# A nanobody against a RidA family protein

The nanobody covers a mostly helical patch of its target, a RidA family protein, where acidic side chains lie among histidines, tyrosines and a few basic residues.

Target sequence: MKKSIVPEEFRHYFSDWHFSPVIEADGTVYLSGVTAARKDKPISKHPEEQFHDAFYKLGVYLKAAGLDYENIVEMTTFHIDLKKHIDVFSKVKDEYVKAPYPAWSAIGVAEFIPENALVEMRIVAKR

Starting nanobody: QVQLQESGGGLVQPGGSLRLSCAASGTTISKSYMGWYRQAPGKERELVASISTKDDTYYAESVEGRFTISRDNVKNTLYLQMNSLKPEDTAMYYCRDFPSDSWGQGTQVTVSS

In silico complex, binder last:
Amino acid sequence: MKKSIVPEEFRHYFSDWHFSPVIEADGTVYLSGVTAARKDKPISKHPEEQFHDAFYKLGVYLKAAGLDYENIVEMTTFHIDLKKHIDVFSKVKDEYVKAPYPAWSAIGVAEFIPENALVEMRIVAKR
Amino acid sequence: QVQLQESGGGLVQPGGSLRLSCAASGTTISKSYMGWYRQAPGKERELVASISTKDDTYYAESVEGRFTISRDNVKNTLYLQMNSLKPEDTAMYYCRDFPSDSWGQGTQVTVSS
Repeated sequence: MKKSIVPEEFRHYFSDWHFSPVIEADGTVYLSGVTAARKDKPISKHPEEQFHDAFYKLGVYLKAAGLDYENIVEMTTFHIDLKKHIDVFSKVKDEYVKAPYPAWSAIGVAEFIPENALVEMRIVAKR
Repeated sequence: QVQLQESGGGLVQPGGSLRLSCAASGTTISKSYMGWYRQAPGKERELVASISTKDDTYYAESVEGRFTISRDNVKNTLYLQMNSLKPEDTAMYYCRDFPSDSWGQGTQVTVSS
């Protein structure tokens, strides 16, 4: 049986876009793709600022499930202009995600739905 | 709970200097990614400088070479040294703790002839 977890700030994803920010099933927690998008705020065009905003939002999702960054077991990150931005992204990631590190794949993509998004993070966490 | 308090703003003539301070509690500044933002009237806030836990710094192009971000771990205080100030630097300046998304109430910097 799955449990939908919807942080209040992101209720519009559930009510309007019909997806759950967070789903838990049998102690495994699956996050919908995390960008820096916030309700009624533009995504920063400055990569380092945007990446910090994305990790803050990731933290909000994890906290809503009673977890934090150390519970992440798998990260898949999708990037616009991957090679240009990956060094900055990795530095920011290291501020939030510590050893033992999750499995990680970084993949370049053409675009995202949110305007100005440079990264989207697909996260699986475990209790 | 993280609390931030900015100080050091004021009125200065073009070409002058100011040093802003951001006193922090509820976080250890040396272990947090921190930044300075500014907001001019009718404009959105913009990041002007940031510093990582490894002392890597970033500066907006409009301030690079003129502003220097630093911190004092003993005082748990973030600084912004602003040199060669221009009228376009006039804004309310805020410090931010990125991990907690905490902001201070701001300190006004006014650069006028």

All structures and effects on binding here are computed, so they are plausible estimates rather than measurements. Residues are numbered sequentially along each chain, not by an antibody scheme. Each mutant is made from, and compared with, the best design so far.

## T to N at position 53, Y to E at position 58, P to T at position 99

Binder T53 and Y58 hydrogen-bond to target E95 and H46 respectively, while binder P99 grazes target Y56 and Y96. What does replacing them do?

Prediction: The mutant is predicted to be deleterious and is dropped. It cannot be placed reliably on the target, leaving the cause unclear.

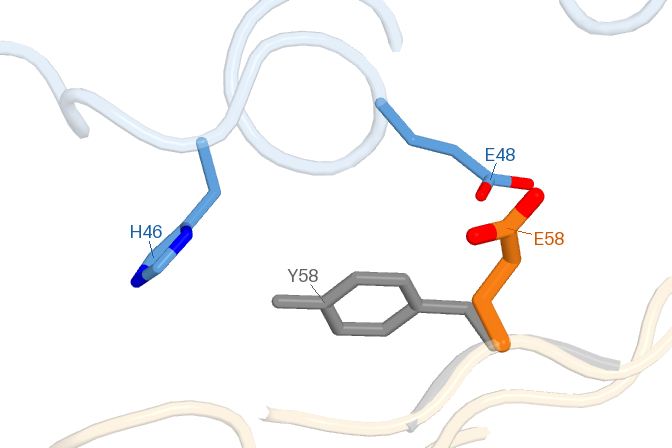
Y to E at position 58, laid onto the earlier pose, with the old side chain gray, the new orange, and target H46 and E48 blue. Dashes in these pictures mark polar contacts in a single prediction; some don't hold up in repeat predictions, and the text doesn't count them.

## D to G at position 55, P to R at position 99

Binder D55, in CDR2, has no lasting contact, and P99, in CDR3, only grazes target Y56 and Y96. Do these mutations matter?

Prediction: They are predicted to be strongly beneficial and are carried forward. G55 makes no steady contact, but R99 hydrogen-bonds to the backbone of target E95 and lies against Y96. Arginine's reach and positive charge probably suit this acidic, aromatic site, though glycine may contribute.

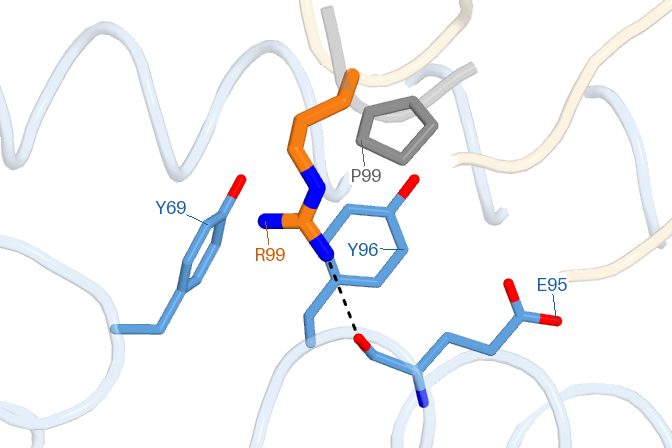
P to R at position 99, with target Y69, E95 and Y96.

## I to V at position 29, T to S at position 53

What if binder I29, which has no steady contact, and T53, now resting against target E95, each lose a methyl group?

Prediction: A strongly deleterious effect is predicted, so neither mutation is kept. S53 hydrogen-bonds to E95 through both backbone and side chain, and binder R96 gains a salt bridge to target E49. These favorable-looking contacts do not explain the result.

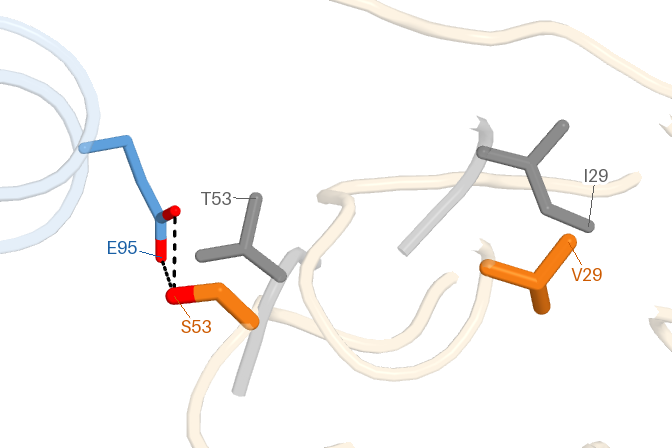
T to S at position 53 and I to V at position 29, with target E95.

## S to R at position 52, S to V at position 100

Binder S52 skims target E95, and binder S100 skims target Y56. How do larger side chains fare?

Prediction: This pair is predicted to be strongly deleterious and is discarded. V100 still only skims Y56. R52 forms a salt bridge with target E48 but presses against K91 and E95, so crowding or repulsion from the lysine may outweigh the gain.

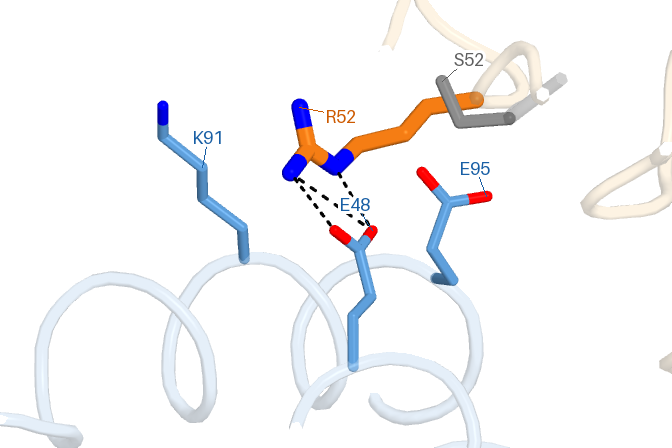
S to R at position 52, with target E48, K91 and E95.

## I to V at position 29, S to R at position 32, R to P at position 99

Binder I29 and S32, in CDR1, lack steady contacts, whereas R99 engages target E95 and Y96. What follows when all three change?

Prediction: The mutant is rejected, with a strongly deleterious predicted effect. V29 and R32 find no lasting partner. P99 touches Y96 but cannot donate the hydrogen bond to E95, which is plausibly part of the cost.

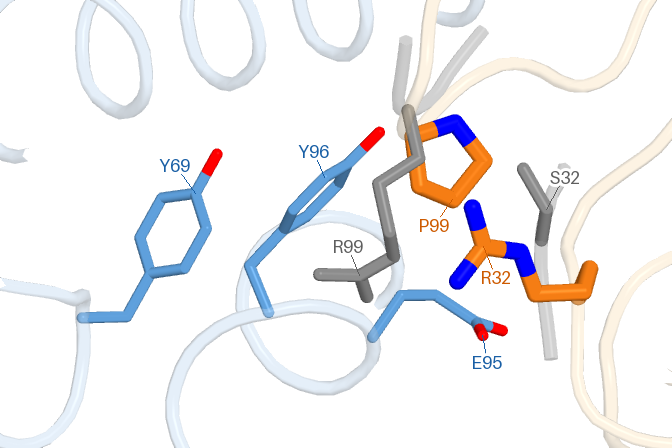
R to P at position 99 and S to R at position 32, with target Y69, E95 and Y96.

## S to H at position 52, T to N at position 53, S to I at position 100

Binder S52 brushes target E95, T53 leans on it, and S100 brushes target Y56. What does added bulk do here?

Prediction: The combination is predicted to be strongly deleterious and is set aside. No dependable binding geometry emerges to show which mutation is responsible.

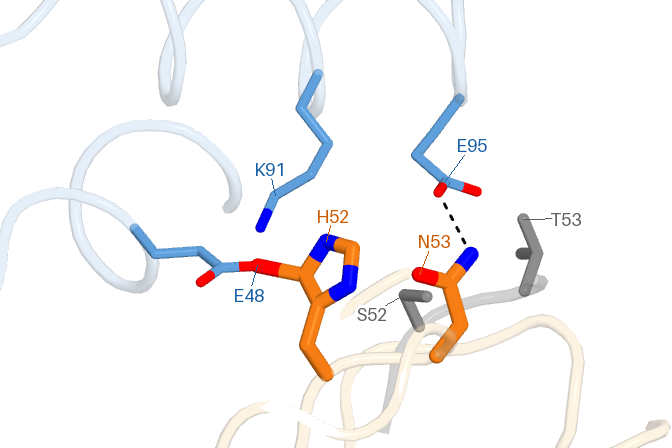
S to H at position 52 and T to N at position 53, with target E48, K91 and E95.

## T to S at position 53, D to E at position 56, Y to D at position 58

In the binder's CDR2, T53 rests on target E95, D56 now grazes target K91, and Y58 lies against target H46. How does a more acidic loop fare?

Prediction: It is predicted to be deleterious and is not kept. S53 hydrogen-bonds to E95, and E56 still grazes K91. D58 brings negative charge near target E48, a likely source of repulsion.

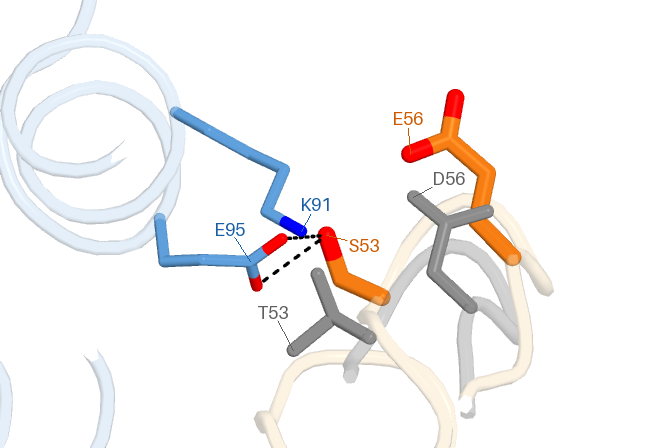
T to S at position 53 and D to E at position 56, with target K91 and E95.

## S to R at position 100, D to E at position 101

Binder D101 forms a salt bridge with target R38 and sits against target Y56, which binder S100 skims. What if both side chains lengthen?

Prediction: The predicted effect is strongly deleterious, and the mutant is dropped. Its placement is uncertain. Glutamate keeps the charge, so its extra length or the neighboring arginine may be at fault.

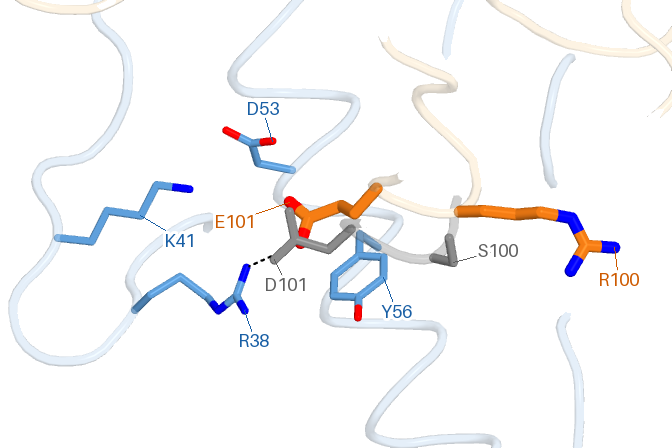
D to E at position 101 and S to R at position 100, with target R38, K41, D53 and Y56.

## S to N at position 32, S to N at position 52, T to S at position 53

Binder S32 has no steady partner, while S52 brushes target E95 and T53 rests on it. What comes of these polar swaps?

Prediction: Together they are predicted to be beneficial, giving a new best design so far. N32 grazes E95, S53 hydrogen-bonds to it, and N52 hydrogen-bonds to target E48. Binder Y33 also gains a hydrogen bond to target H46. Compact, uncharged donors seem to suit these carboxylates, though no single mutation can be credited.

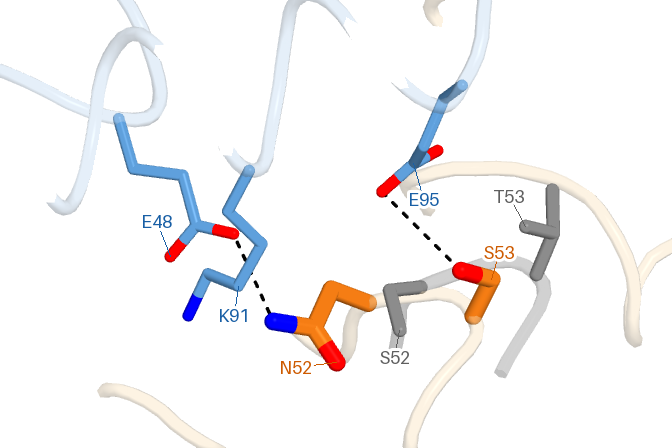
S to N at position 52 and T to S at position 53, with target E48, K91 and E95.

## Y to N at position 33, R to Y at position 99

Binder Y33 hydrogen-bonds to target H46 and covers E48, E49 and H52, while binder R99 holds target E95 and Y96. What happens when both are replaced?

Prediction: The mutations are predicted to be strongly deleterious and are discarded. The modelled complex is unreliable, so the loss of arginine's hydrogen bond is only a possible cause.

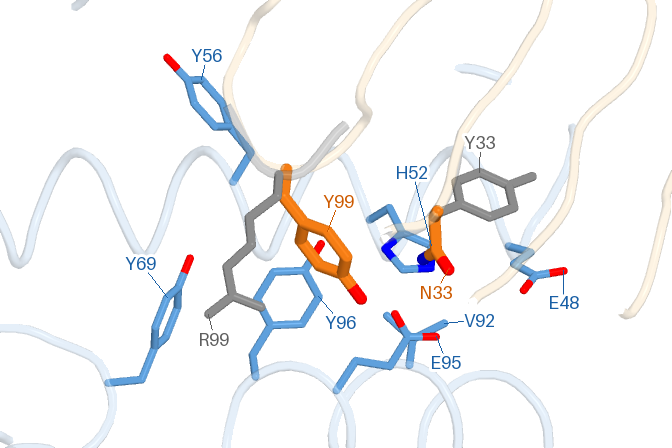
Y to N at position 33 and R to Y at position 99, laid onto the earlier pose, with target residues including E48, H52, E95 and Y96.

## R to S at position 99, S to L at position 100

Binder R99 reaches target E95 and Y96, while binder S100 hardly meets target Y56. What if the bulk shifts one position along?

Prediction: This is predicted to be strongly deleterious, so R99 and S100 stay. S99 merely grazes E95 and Y96, L100 has no steady contact, and binder S53 loses its hydrogen bond to E95. Serine is probably too short to replace arginine.

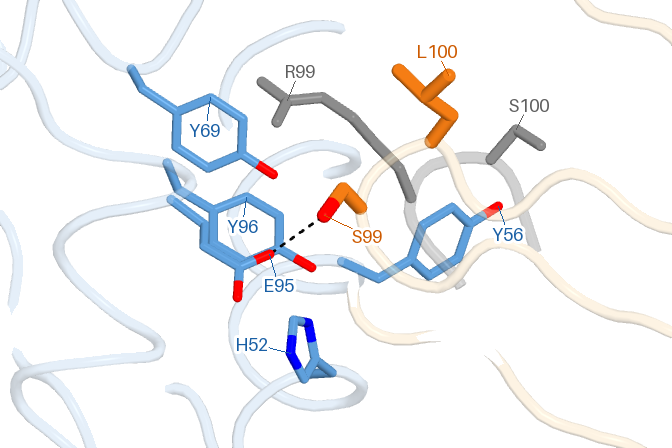
R to S at position 99 and S to L at position 100, with target H52, Y56, Y69, E95 and Y96.

## Y to F at position 33, D to Q at position 101

Binder Y33 hydrogen-bonds to target H46, and binder D101 pairs with target R38. What does removing the hydroxyl and the charge do?

Prediction: A strongly deleterious outcome is predicted, and neither mutation is retained. The mutant has no trustworthy placement, but glutamine cannot form the salt bridge, which may contribute.

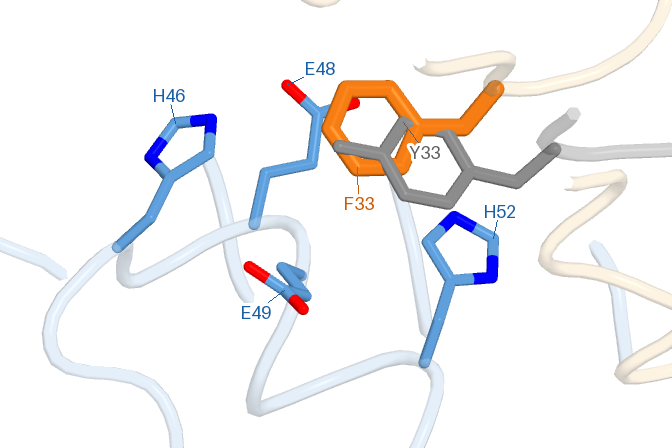
Y to F at position 33, with target H46, E48, E49 and H52.

## K to A at position 54, D to E at position 56

Binder K54 lightly touches target K91, with which binder D56 now forms a salt bridge. How sensitive is this corner?

Prediction: The mutant is predicted to be neutral, and the best design so far stands. A54 makes no lasting contact and E56 preserves the salt bridge, suggesting that either acid serves.

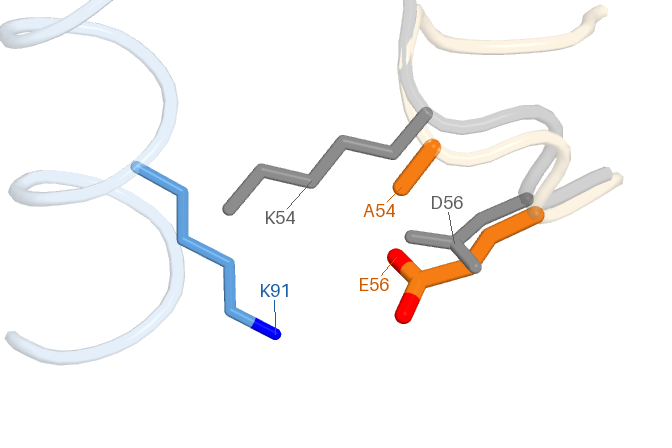
D to E at position 56 and K to A at position 54, with target K91.

## K to E at position 54, F to K at position 98, R to W at position 99

Binder K54 grazes target K91, F98 lies on target E49 and H52, and R99 engages target E95 and Y96. What does rearranging charges and rings do?

Prediction: It is predicted to be strongly deleterious and is rejected. With no reliable complex to inspect, disruption of the CDR3 contacts remains a guess.

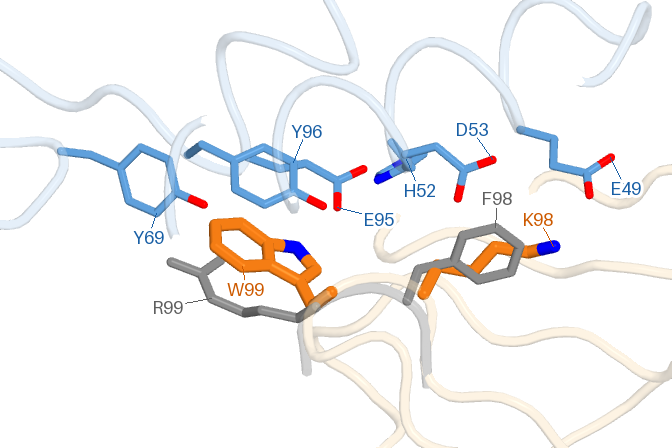
F to K at position 98 and R to W at position 99, laid onto the earlier pose, with target residues including E49, H52, E95 and Y96.

## Y to G at position 33, Y to S at position 58

Binder Y33 spans target H46, E48, E49 and H52, and binder Y58 leans on H46. What happens without these rings?

Prediction: Their removal is predicted to be beneficial and is carried forward. The backbones of binder G33 and S53 now hydrogen-bond to target E95. Binder N52 settles against E95, while S50 takes over its hydrogen bond to target E48. Less bulk may let the loops fit closer, though the two mutations cannot be separated.

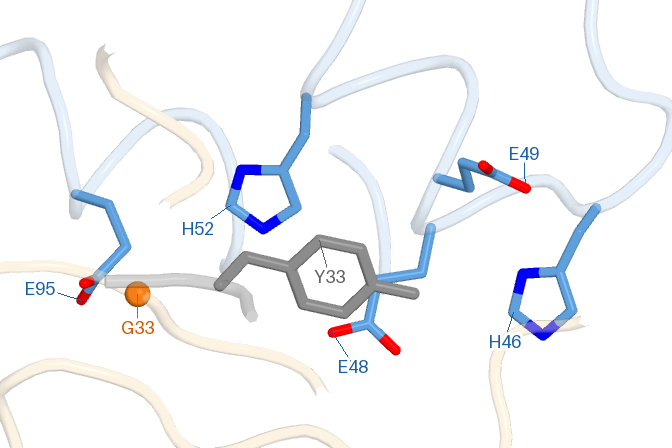
Y to G at position 33, with target H46, E48, E49, H52 and E95.

## N to S at position 32, R to P at position 99

Binder N32 grazes target E95, while R99 hydrogen-bonds to that residue's backbone and lies against target Y69 and Y96. What does restoring the starting residues do?

Prediction: The reversion is predicted to be deleterious and is not kept. S32 still grazes E95, P99 retains only the Y96 contact, and binder G33 loses its hydrogen bond to E95. Losing arginine is the likelier cause.

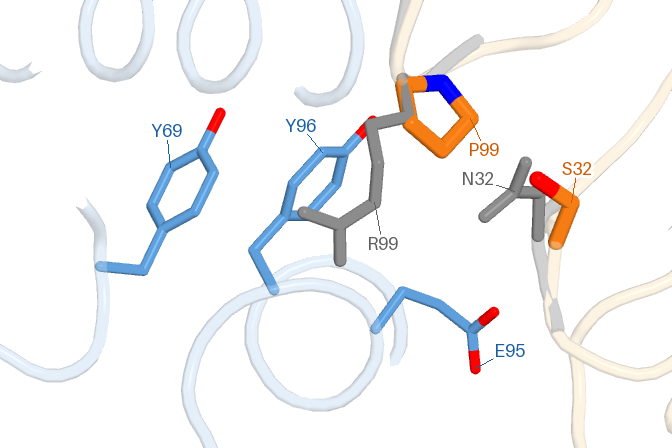
R to P at position 99 and N to S at position 32, with target Y69, E95 and Y96.

## What this target wants from a binder

The best design overall carries N32, G33, N52, S53, G55, S58 and R99. Together these mutations are predicted to be strongly beneficial relative to the start, and the interface is modelled with confidence.

Final nanobody: QVQLQESGGGLVQPGGSLRLSCAASGTTISKNGMGWYRQAPGKERELVASINSKGDTSYAESVEGRFTISRDNVKNTLYLQMNSLKPEDTAMYYCRDFRSDSWGQGTQVTVSS

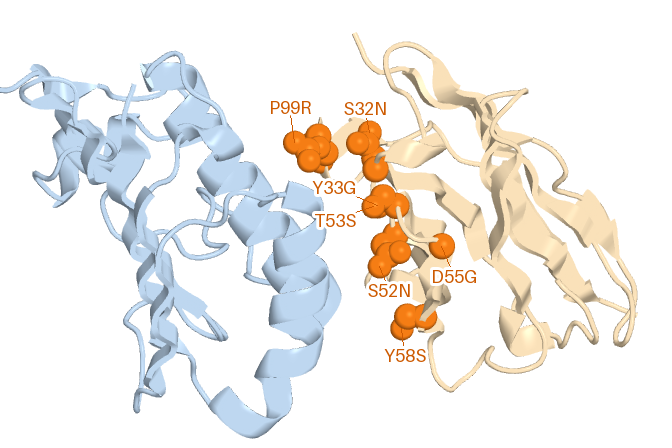
The final complex, with the target pale blue, the binder pale orange and side chains that differ from the start as orange spheres.

The predictions favor a CDR3 that complements the target's charges and rings. Binder R96 pairs with target E49 and D53, binder D101 pairs with target R38 beside Y56, and binder F98 rests on target H52. Position 99 appears to want arginine, a long donor that reaches the backbone of target E95 while lying against Y69 and Y96.

Elsewhere, they favor hydrogen bonds to the target's glutamates: from binder framework Y37 to E49, from binder S50 to E48, and from binder G33 and S53 to E95. Compact, uncharged residues suit the CDR2 contacts, with asparagine at 52, and serine at 58 alongside glycine at 33.

They disfavor mutants that replace binder R99 or D101, put bulky residues at 52 or 100, or place an acid at 58 near target E48. Because every mutant combines mutations, these preferences for individual positions remain inferences.